Biochemist: The binder covers a patch of helices and loops, including both ends of the target chain. That target is ClpC1, the ATP-binding subunit of the ATP-dependent Clp protease from Stieleria varia, or possibly one domain of it.

Target sequence: MDVRPFTKRAVETIRQSLDYVAAHKHDYVGIEHILLVLTAPDTDIAVAKHSDLAVSCARVRELVNKQITSGNGDGSTNVPQTPQAKQLLVNSIHIAKALGHLGVNPEHMFLAFLDLESEPMVQLISDDAMVDVNTMRRQLTSASELDKYTLPFPPGIDW

Starting 80-residue minibinder: QSLWDEAAILILEAMAQGKADPEKGKFDKETVKEIFNKILEELKKENGGISEEEEEELKKLFVSYYPEEKQKEILELLNQ

Folding the sequences together gives this model.
């Protein structure tokens, strides 16, 4: 089978995005929620843990937070993903495969986000004077090489 | 999109939305089977059925989300 599973870091990214969904009272998981987890400071989950990416992640996070509004959801985390969030995940699988990596990590998910060129949020980030998308792509690609053999469940998970 | 992209995403959703936290020790074999069967039913529905060969490949993909030392046990569970 030539498909790549999502790693524990990637699973946790989606799990933590549900916290943003609930906090904003949304009834869906969108690319904005995923991106906020991907860019969060001071976590091992996010891409911001790589020093080359920390400044860019802070700027991306600032831009995203300016766009997010409150919704009318009931706080449930059992909510569907938007079509755009699903496309991000599909793209991330294809990026990991193209790079010859064994699993899909948050770095692949961020690269996949940048590939959603028709999305207003991607355009907002790409048009920002303090963000150089081509440099960010190189930094994310380089960072993704650190975990190219990462598998979904590392040791330490009990039944 | 492809059957396998769809499968990987459904597995991700199930792992992320599940209430059992592996680090809290709430997983059990019945919950694992229920998660797999729900994913299989959704794939059958969305794709107009799944061949026996495709179902075996789905099991391999699903099992790859678990530690290598547990994978044989999980696969045997899904074959029941």
């Amino acid at each position: 089978m030539d498909v790549r599973p999502f790693t524990k870091r990637a699973v946790e990214t989606i799990r933590q995005s549900l916290d943003y969904v609930a906090a904003h009272k949304h009834d869906y998981v969108g690319i904005e929620h995923i991106l906020l987890v991907l860019t969060a400071p001071d976590t091992d989950i996010a891409v911001a843990k790589h020093s080359d990416l920390a400044v860019s992640c802070a700027r991306v996070r600032e831009l995203v937070n300016k766009q997010i509004t409150s919704g009318n959801g009931d706080g449930s985390t059992n909510v569907p993903q938007t079509p755009q969030a699903k496309q991000l995940l599909v793209n991330s699988i294809h990026i990991a495969k193209a790079l010859g990596h064994l699993g899909v990590n948050p770095e692949h998910m961020f690269l996949a986000f940048l590939d959603l060129e028709s999305e207003p949020m991607v355009q907002l980030i790409s048009d920002d004077a303090m963000v150089d998308v081509n440099t960010m792509r190189r930094q994310l690609t380089s960072a993704s090489e650190l975990d190219k053999y990462t598998l979904p469940f590392p040791p330490g998970i009990d039944w | 999109q492809s059957l396998w992209d769809e499968a990987a995403i459904l597995i991700l959703e199930a792992m992320a939305q599940g209430k059992a936290d592996p680090e809290k020790g709430k997983f059990d074999k019945e919950t694992v089977k229920e998660i797999f069967n729900k994913i299989l039913e959704e794939l059958k529905k969305e794709n107009g059925g799944i061949s026996e060969e495709e179902e075996e490949e789905l099991k391999k993909l699903f099992v790859s989300y678990y530690p290598e030392e547990k994978q044989k046990e999980i696969l045997e569970l899904l074959n029941q």

Structural biologist: Every structure and binding effect here is computed, not measured. Each step mutates the parent, the best binder so far.

Biochemist: What does L12F do?

Structural biologist: Predicted affinity falls steeply. Leu12, in the binder's first helix, nestles among target Phe6, Val11, Ile14 and Leu89. Phenylalanine keeps these and reaches Ala10, but packing loosens elsewhere, suggesting that the ring is too bulky.

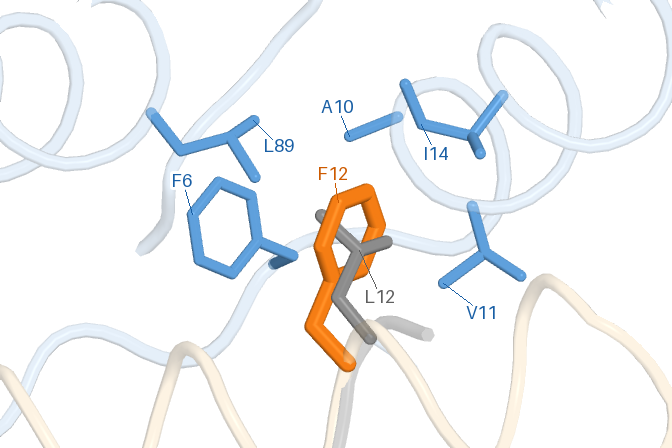
L12F beside target Phe6, Ala10, Val11, Ile14 and Leu89, with the old side chain gray, the new orange and the target blue. These views use one predicted model apiece and draw its polar contacts as dashes; a bond that most other predictions lack is treated as absent in the text.

Biochemist: And W4P, D5E and Y66F together?

Structural biologist: They are predicted to improve binding, and become the parent. In helix 1, Pro4 keeps target Val3 but loses Met1. The longer Glu5 retains the hydrogen bond to target His94 and trades Val90 for Ile93. Loop residue Phe66 touches target Phe153 and Trp159, as tyrosine did. No single mutation can take the credit.

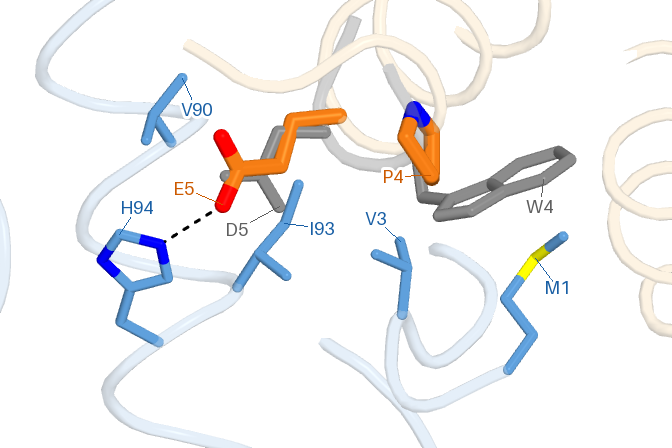
W4P and D5E with target Met1, Val3, Val90, Ile93 and His94.

Biochemist: What about E42Y, in helix 2?

Structural biologist: Predicted affinity decreases. Neither side chain steadily touches the target. Binder Met15 and Tyr65 lose target Pro152, but the contacts don't reveal why.

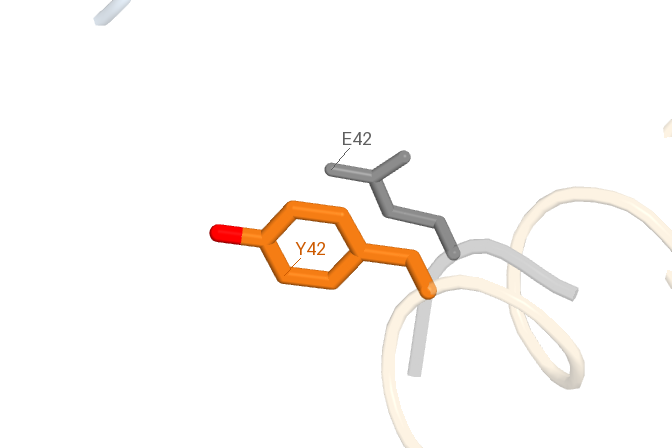
E42Y, with no target residue near enough to draw.

Biochemist: How do L12M, Y65F and F66L fare?

Structural biologist: That variant is much less likely to bind, by the model. Met12 keeps leucine's partners. In helix 3, Phe65 lacks the hydroxyl that bonded to the backbone of target Phe6, and also loses Phe153. Leu66 gives up both aromatic neighbors. Any of the three could contribute.

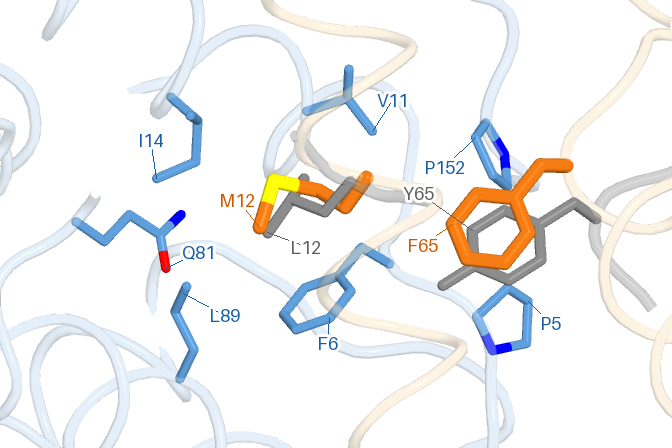
L12M and Y65F with target Pro5, Phe6, Val11, Ile14, Leu89 and Pro152.

Biochemist: What about Y65E alone?

Structural biologist: It is predicted to be very harmful. Tyr65 lies against target Pro5, Phe6, Pro152 and Phe153, bridging both ends of the chain. Glutamate reaches only Val3, and the binder shifts. A charge seems a poor substitute among those rings.

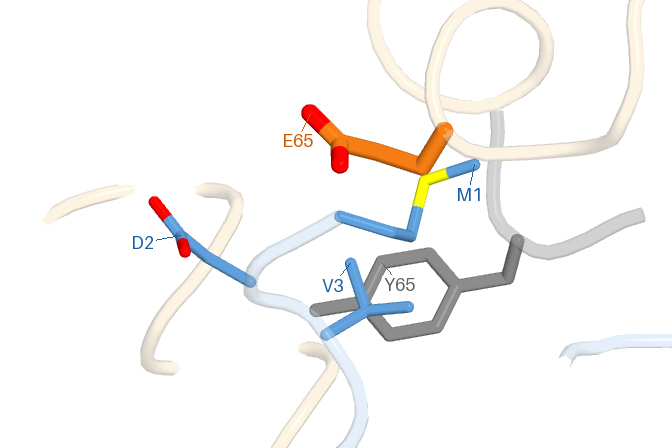
Y65E near target Met1, Asp2 and Val3, with the old binder overlaid on the new pose.

Biochemist: And M15V, in helix 1?

Structural biologist: Predicted affinity falls. Methionine spans target Val11, Pro152 and Phe153, whereas valine meets only Pro154. The short, branched side chain probably cannot cover that gap.

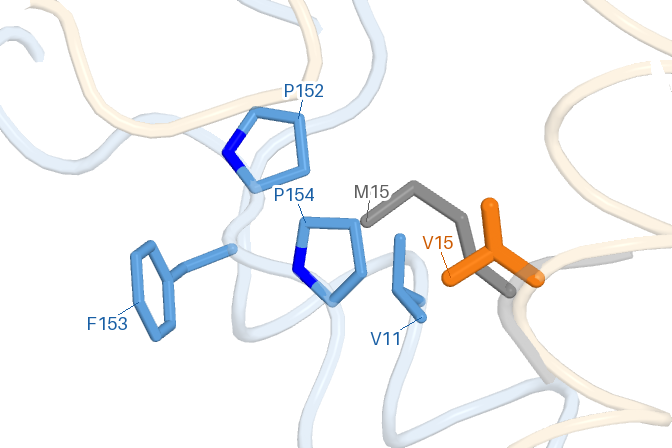
M15V with target Val11, Pro152, Phe153 and Pro154.

Biochemist: What happens with L12N?

Structural biologist: It is predicted to impair binding severely. Asparagine keeps target Phe6 and Val11 but loses Ile14 and Leu89. Taken with phenylalanine, this suggests that the pocket selects for both shape and hydrophobicity.

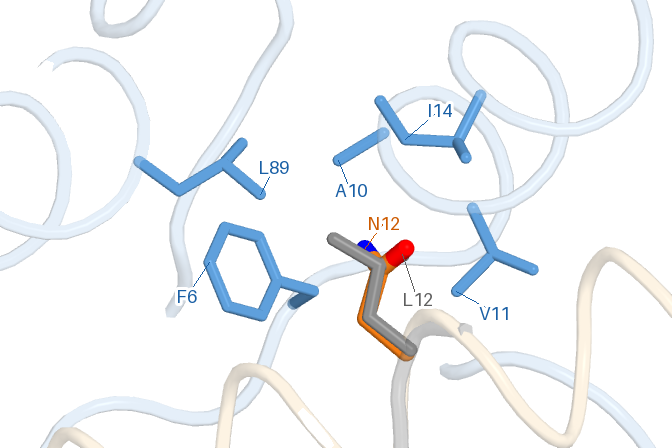
L12N amid target Phe6, Ala10, Val11, Ile14 and Leu89.

Biochemist: And V32A, in helix 2?

Structural biologist: It is predicted to be harmless, though no better, so the parent stays. Alanine gives up valine's contact with target Trp159, which appears dispensable.

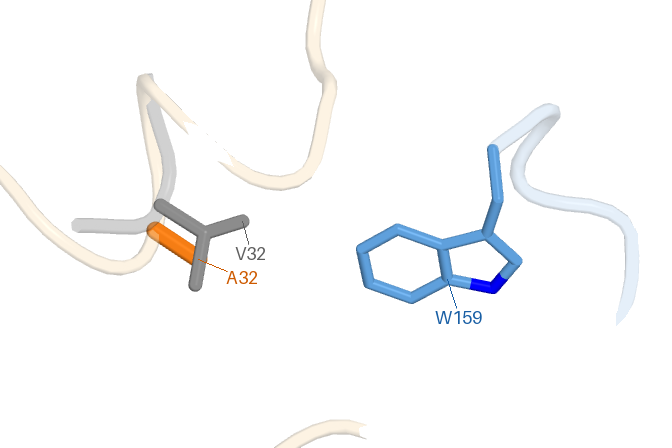
V32A beside target Trp159.

Biochemist: What about Q1Y, Q17E and Y65Q?

Structural biologist: Predicted affinity decreases sharply. At the binder's tip, Tyr1 keeps target Val90 and adds Lys86 and backbone hydrogen bonds to Pro83 and Gln87. Glu17, in helix 1, only grazes target Asn78. Gln65 retains just target Phe153, losing the backbone bond. That loss plausibly outweighs the gains, though it isn't isolated here.

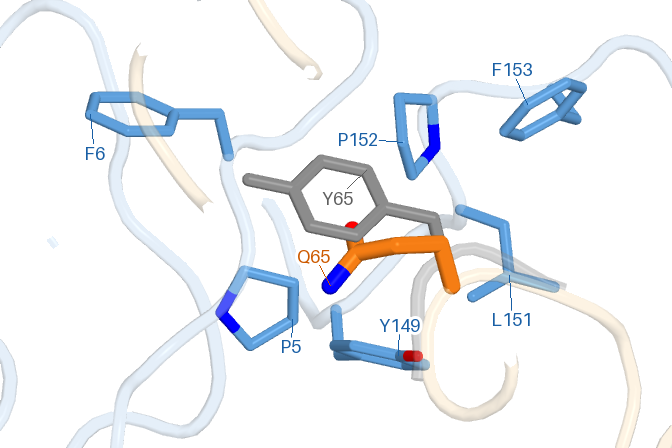
Y65Q with target Pro5, Phe6, Pro152 and Phe153.

Biochemist: And E13H, Q17I and E69V?

Structural biologist: The combination is less likely to bind, by the model. In helix 1, His13 bonds to the backbone of target Val79 and Ile17 rests on Asn78, where their predecessors made only glancing contact. Val69, in helix 4, no longer brushes target Pro155. Binder Met15 loses target Pro152, so local gains may carry costs elsewhere.

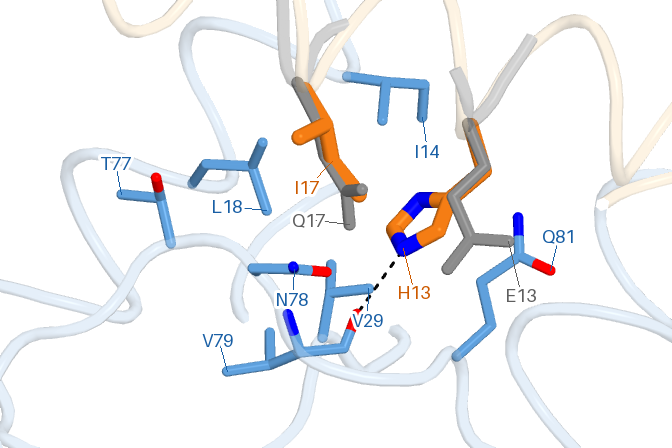
E13H and Q17I near target Asn78, Val79 and Gln81.

Biochemist: What does A14G do, in helix 1?

Structural biologist: Predicted affinity rises, making this the new parent. Neither residue steadily contacts the target, but binder Gln17 now hydrogen-bonds to the backbone of target Val79, while binder Pro4 and Ile9 gain target Met1 and Val90. Glycine usually destabilizes helices, but here removing a methyl may let this one settle closer.

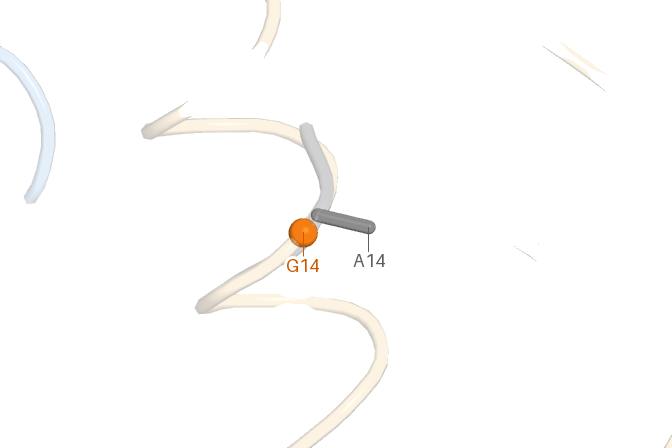
A14G, with no target residue close enough to show.

Biochemist: How about Q17L, K29E and K38R?

Structural biologist: Together they are predicted to be very harmful. Leu17 cannot make glutamine's bond to target Val79. In helix 2, Glu29 loses lysine's packing against target Trp159, and Arg38 loses the hydrogen bond to target Asn78. Their separate costs are unknown.

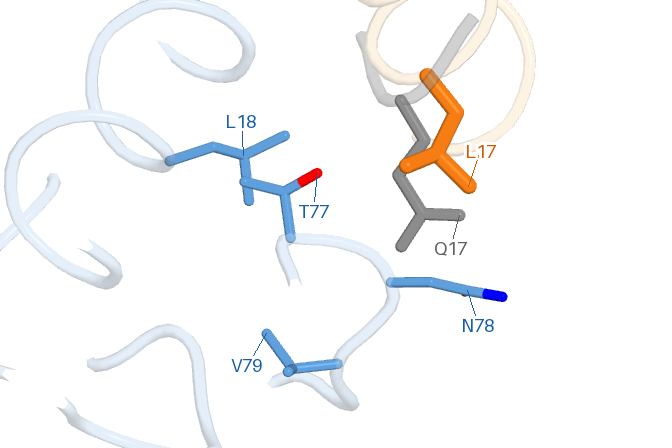
Q17L with target Leu18, Thr77, Asn78 and Val79.

Biochemist: And P67R, in the loop after helix 3?

Structural biologist: Predicted affinity falls a long way. Proline sits against target Phe153, while arginine merely skims Leu151. Proline's rigid ring may also shape the loop that presents binder Phe66.

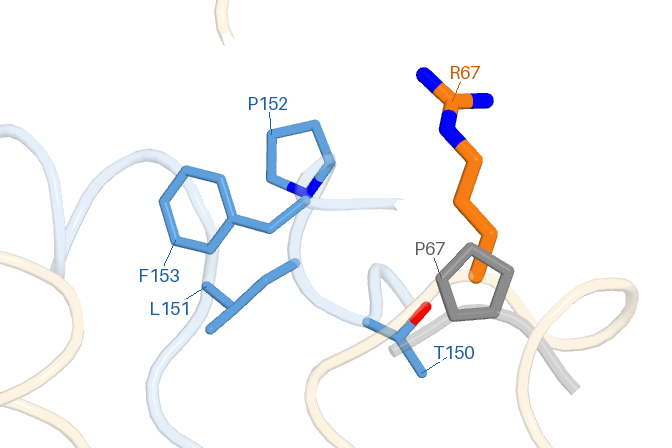
P67R near target Leu151, Pro152 and Phe153.

Biochemist: What about L61T, in helix 3?

Structural biologist: It is predicted to impair binding greatly. Leucine covers target Met1, and the smaller, more polar threonine loses that contact. Binder Phe27 gains backbone bonds to target Gly156 and Asp158, apparently without compensating.

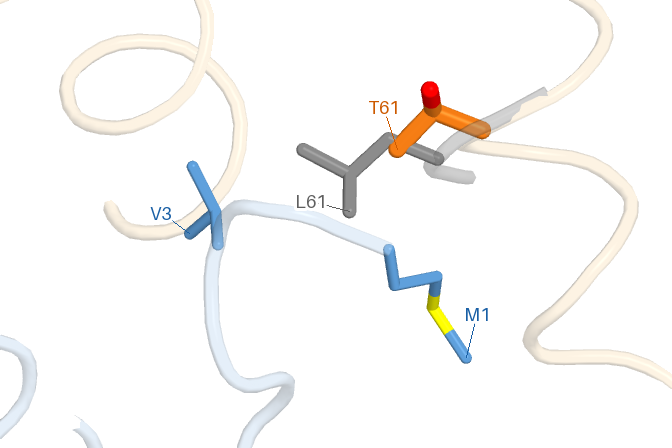
L61T beside target Met1 and Val3.

Biochemist: And F66M?

Structural biologist: Predicted affinity decreases markedly. In this parent, Phe66 lies against target Phe153, Pro154 and Ile157, and methionine hardly reaches them. Since leucine also lost contact here, a broad aromatic face seems to matter.

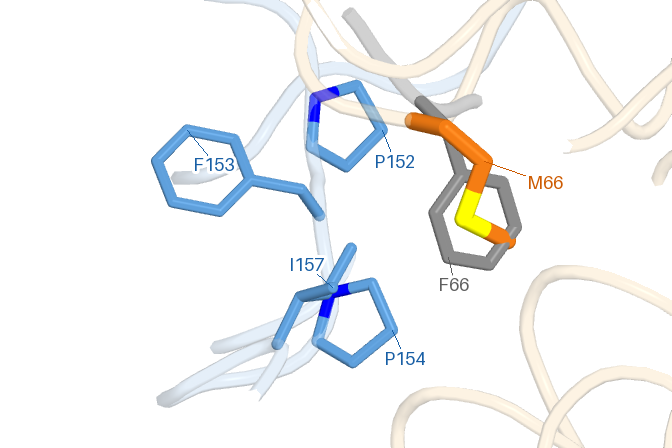
F66M with target Pro152, Phe153, Pro154 and Ile157.

Biochemist: What does S64L do, in helix 3?

Structural biologist: It is predicted to be harmful. Serine skims target Tyr149 and Leu151, whereas leucine reaches Pro5. However, binder Ile9 loses target Val90, and binder Lys19 loses target Val11 and Arg15. The added bulk may displace helix 1.

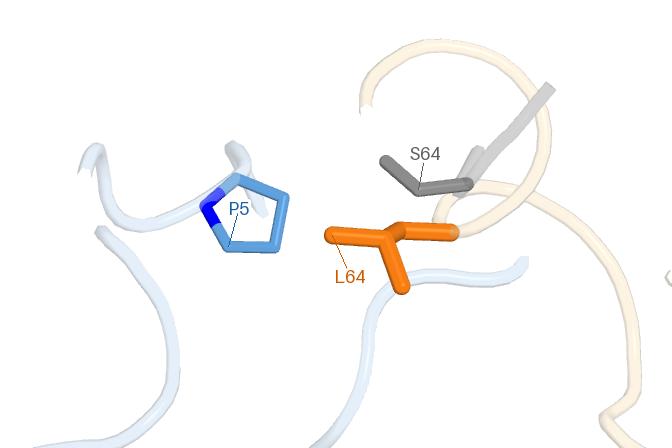
S64L beside target Pro5.

Biochemist: How about E5P, L12I and E73K?

Structural biologist: The variant is far less likely to bind, by the model, and its placement is too uncertain to assign contacts. In the parent, Glu5 bonds to target His94, Leu12 fills the pocket, and Glu73 in helix 4 touches target Trp159. Proline cannot make that side-chain bond and isoleucine branches differently, but the cause is unresolved.

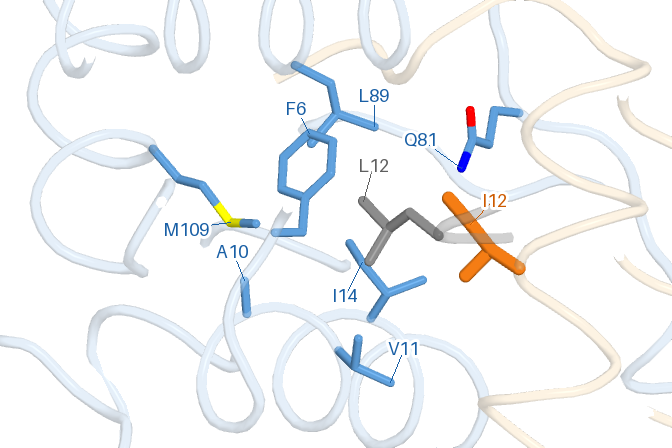
L12I with target Phe6, Val11, Ile14 and Leu89, the variant overlaid on the earlier design's pose.

Biochemist: And Y65L?

Structural biologist: Predicted affinity falls heavily. Leucine loses target Pro5, Phe6, Pro152 and the backbone bond, touching only Met1 as the binder moves. Hydrophobicity alone seems insufficient, and every replacement here has lacked tyrosine's pairing of ring and hydroxyl.

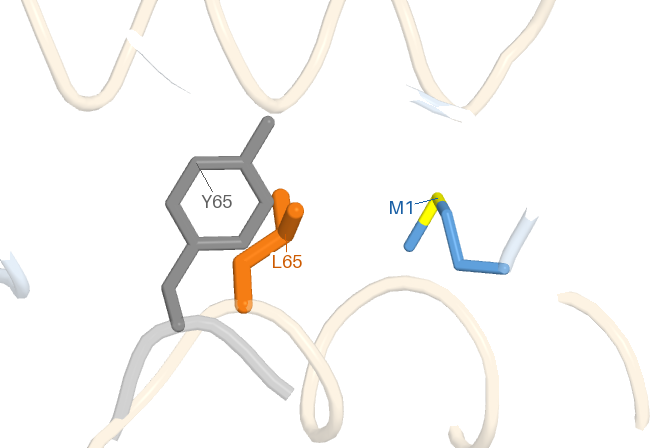
Y65L near target Met1, with the old binder superimposed on the new pose.

Biochemist: What about Q17M?

Structural biologist: It is predicted to impair binding strongly. Methionine rests on target Asn78 but loses the bond to Val79's backbone. As with leucine, the missing amide is a plausible cause.

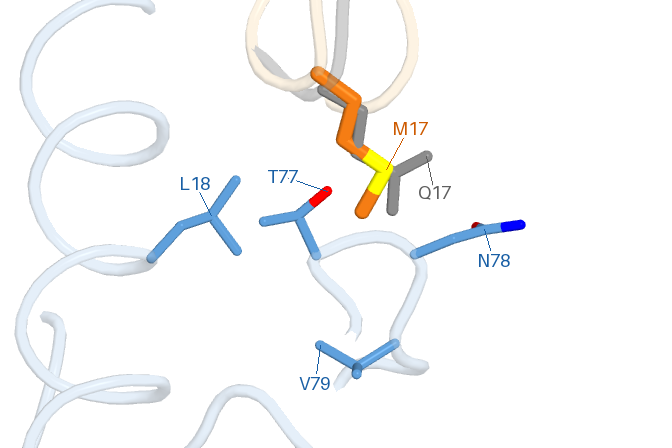
Q17M with target Leu18, Thr77, Asn78 and Val79.

Biochemist: Which design comes out best?

Structural biologist: The one carrying W4P, D5E, A14G and Y66F. Its predicted affinity increases over the start, and its interface is modelled with confidence.

Its sequence: QSLPEEAAILILEGMAQGKADPEKGKFDKETVKEIFNKILEELKKENGGISEEEEEELKKLFVSYFPEEKQKEILELLNQ

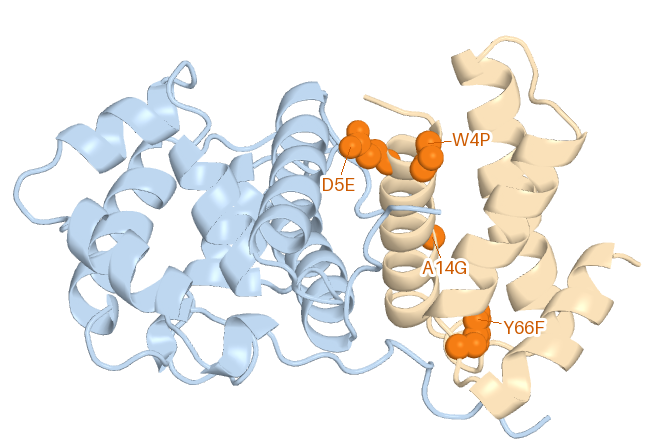
The final complex, with the target pale blue, the binder pale orange and side chains that differ from the start as orange spheres.

Biochemist: So what does this target want from a binder?

Structural biologist: The predictions favor a hydrophobic core with well-placed hydrogen bonds. Binder position 12 suits leucine, fitted among target Phe6, Val11, Ile14 and Leu89. Position 65 suits tyrosine, whose ring bridges the target's ends while its hydroxyl bonds to Phe6's backbone. Binder Phe66 and Pro67 cover target Phe153, binder Leu61 covers target Met1, and position 15 prefers methionine's reach to valine.

Around that core, they favor binder Gln17 bonding to target Val79 and glycine at 14, along with Pro4 and Glu5, which were helpful only as part of a group. They disfavor bulkier or polar residues at 12, replacing Tyr65, nonaromatic residues at 66, hydrophobic ones at 17, and extra bulk at 64, even when the substitution adds a contact.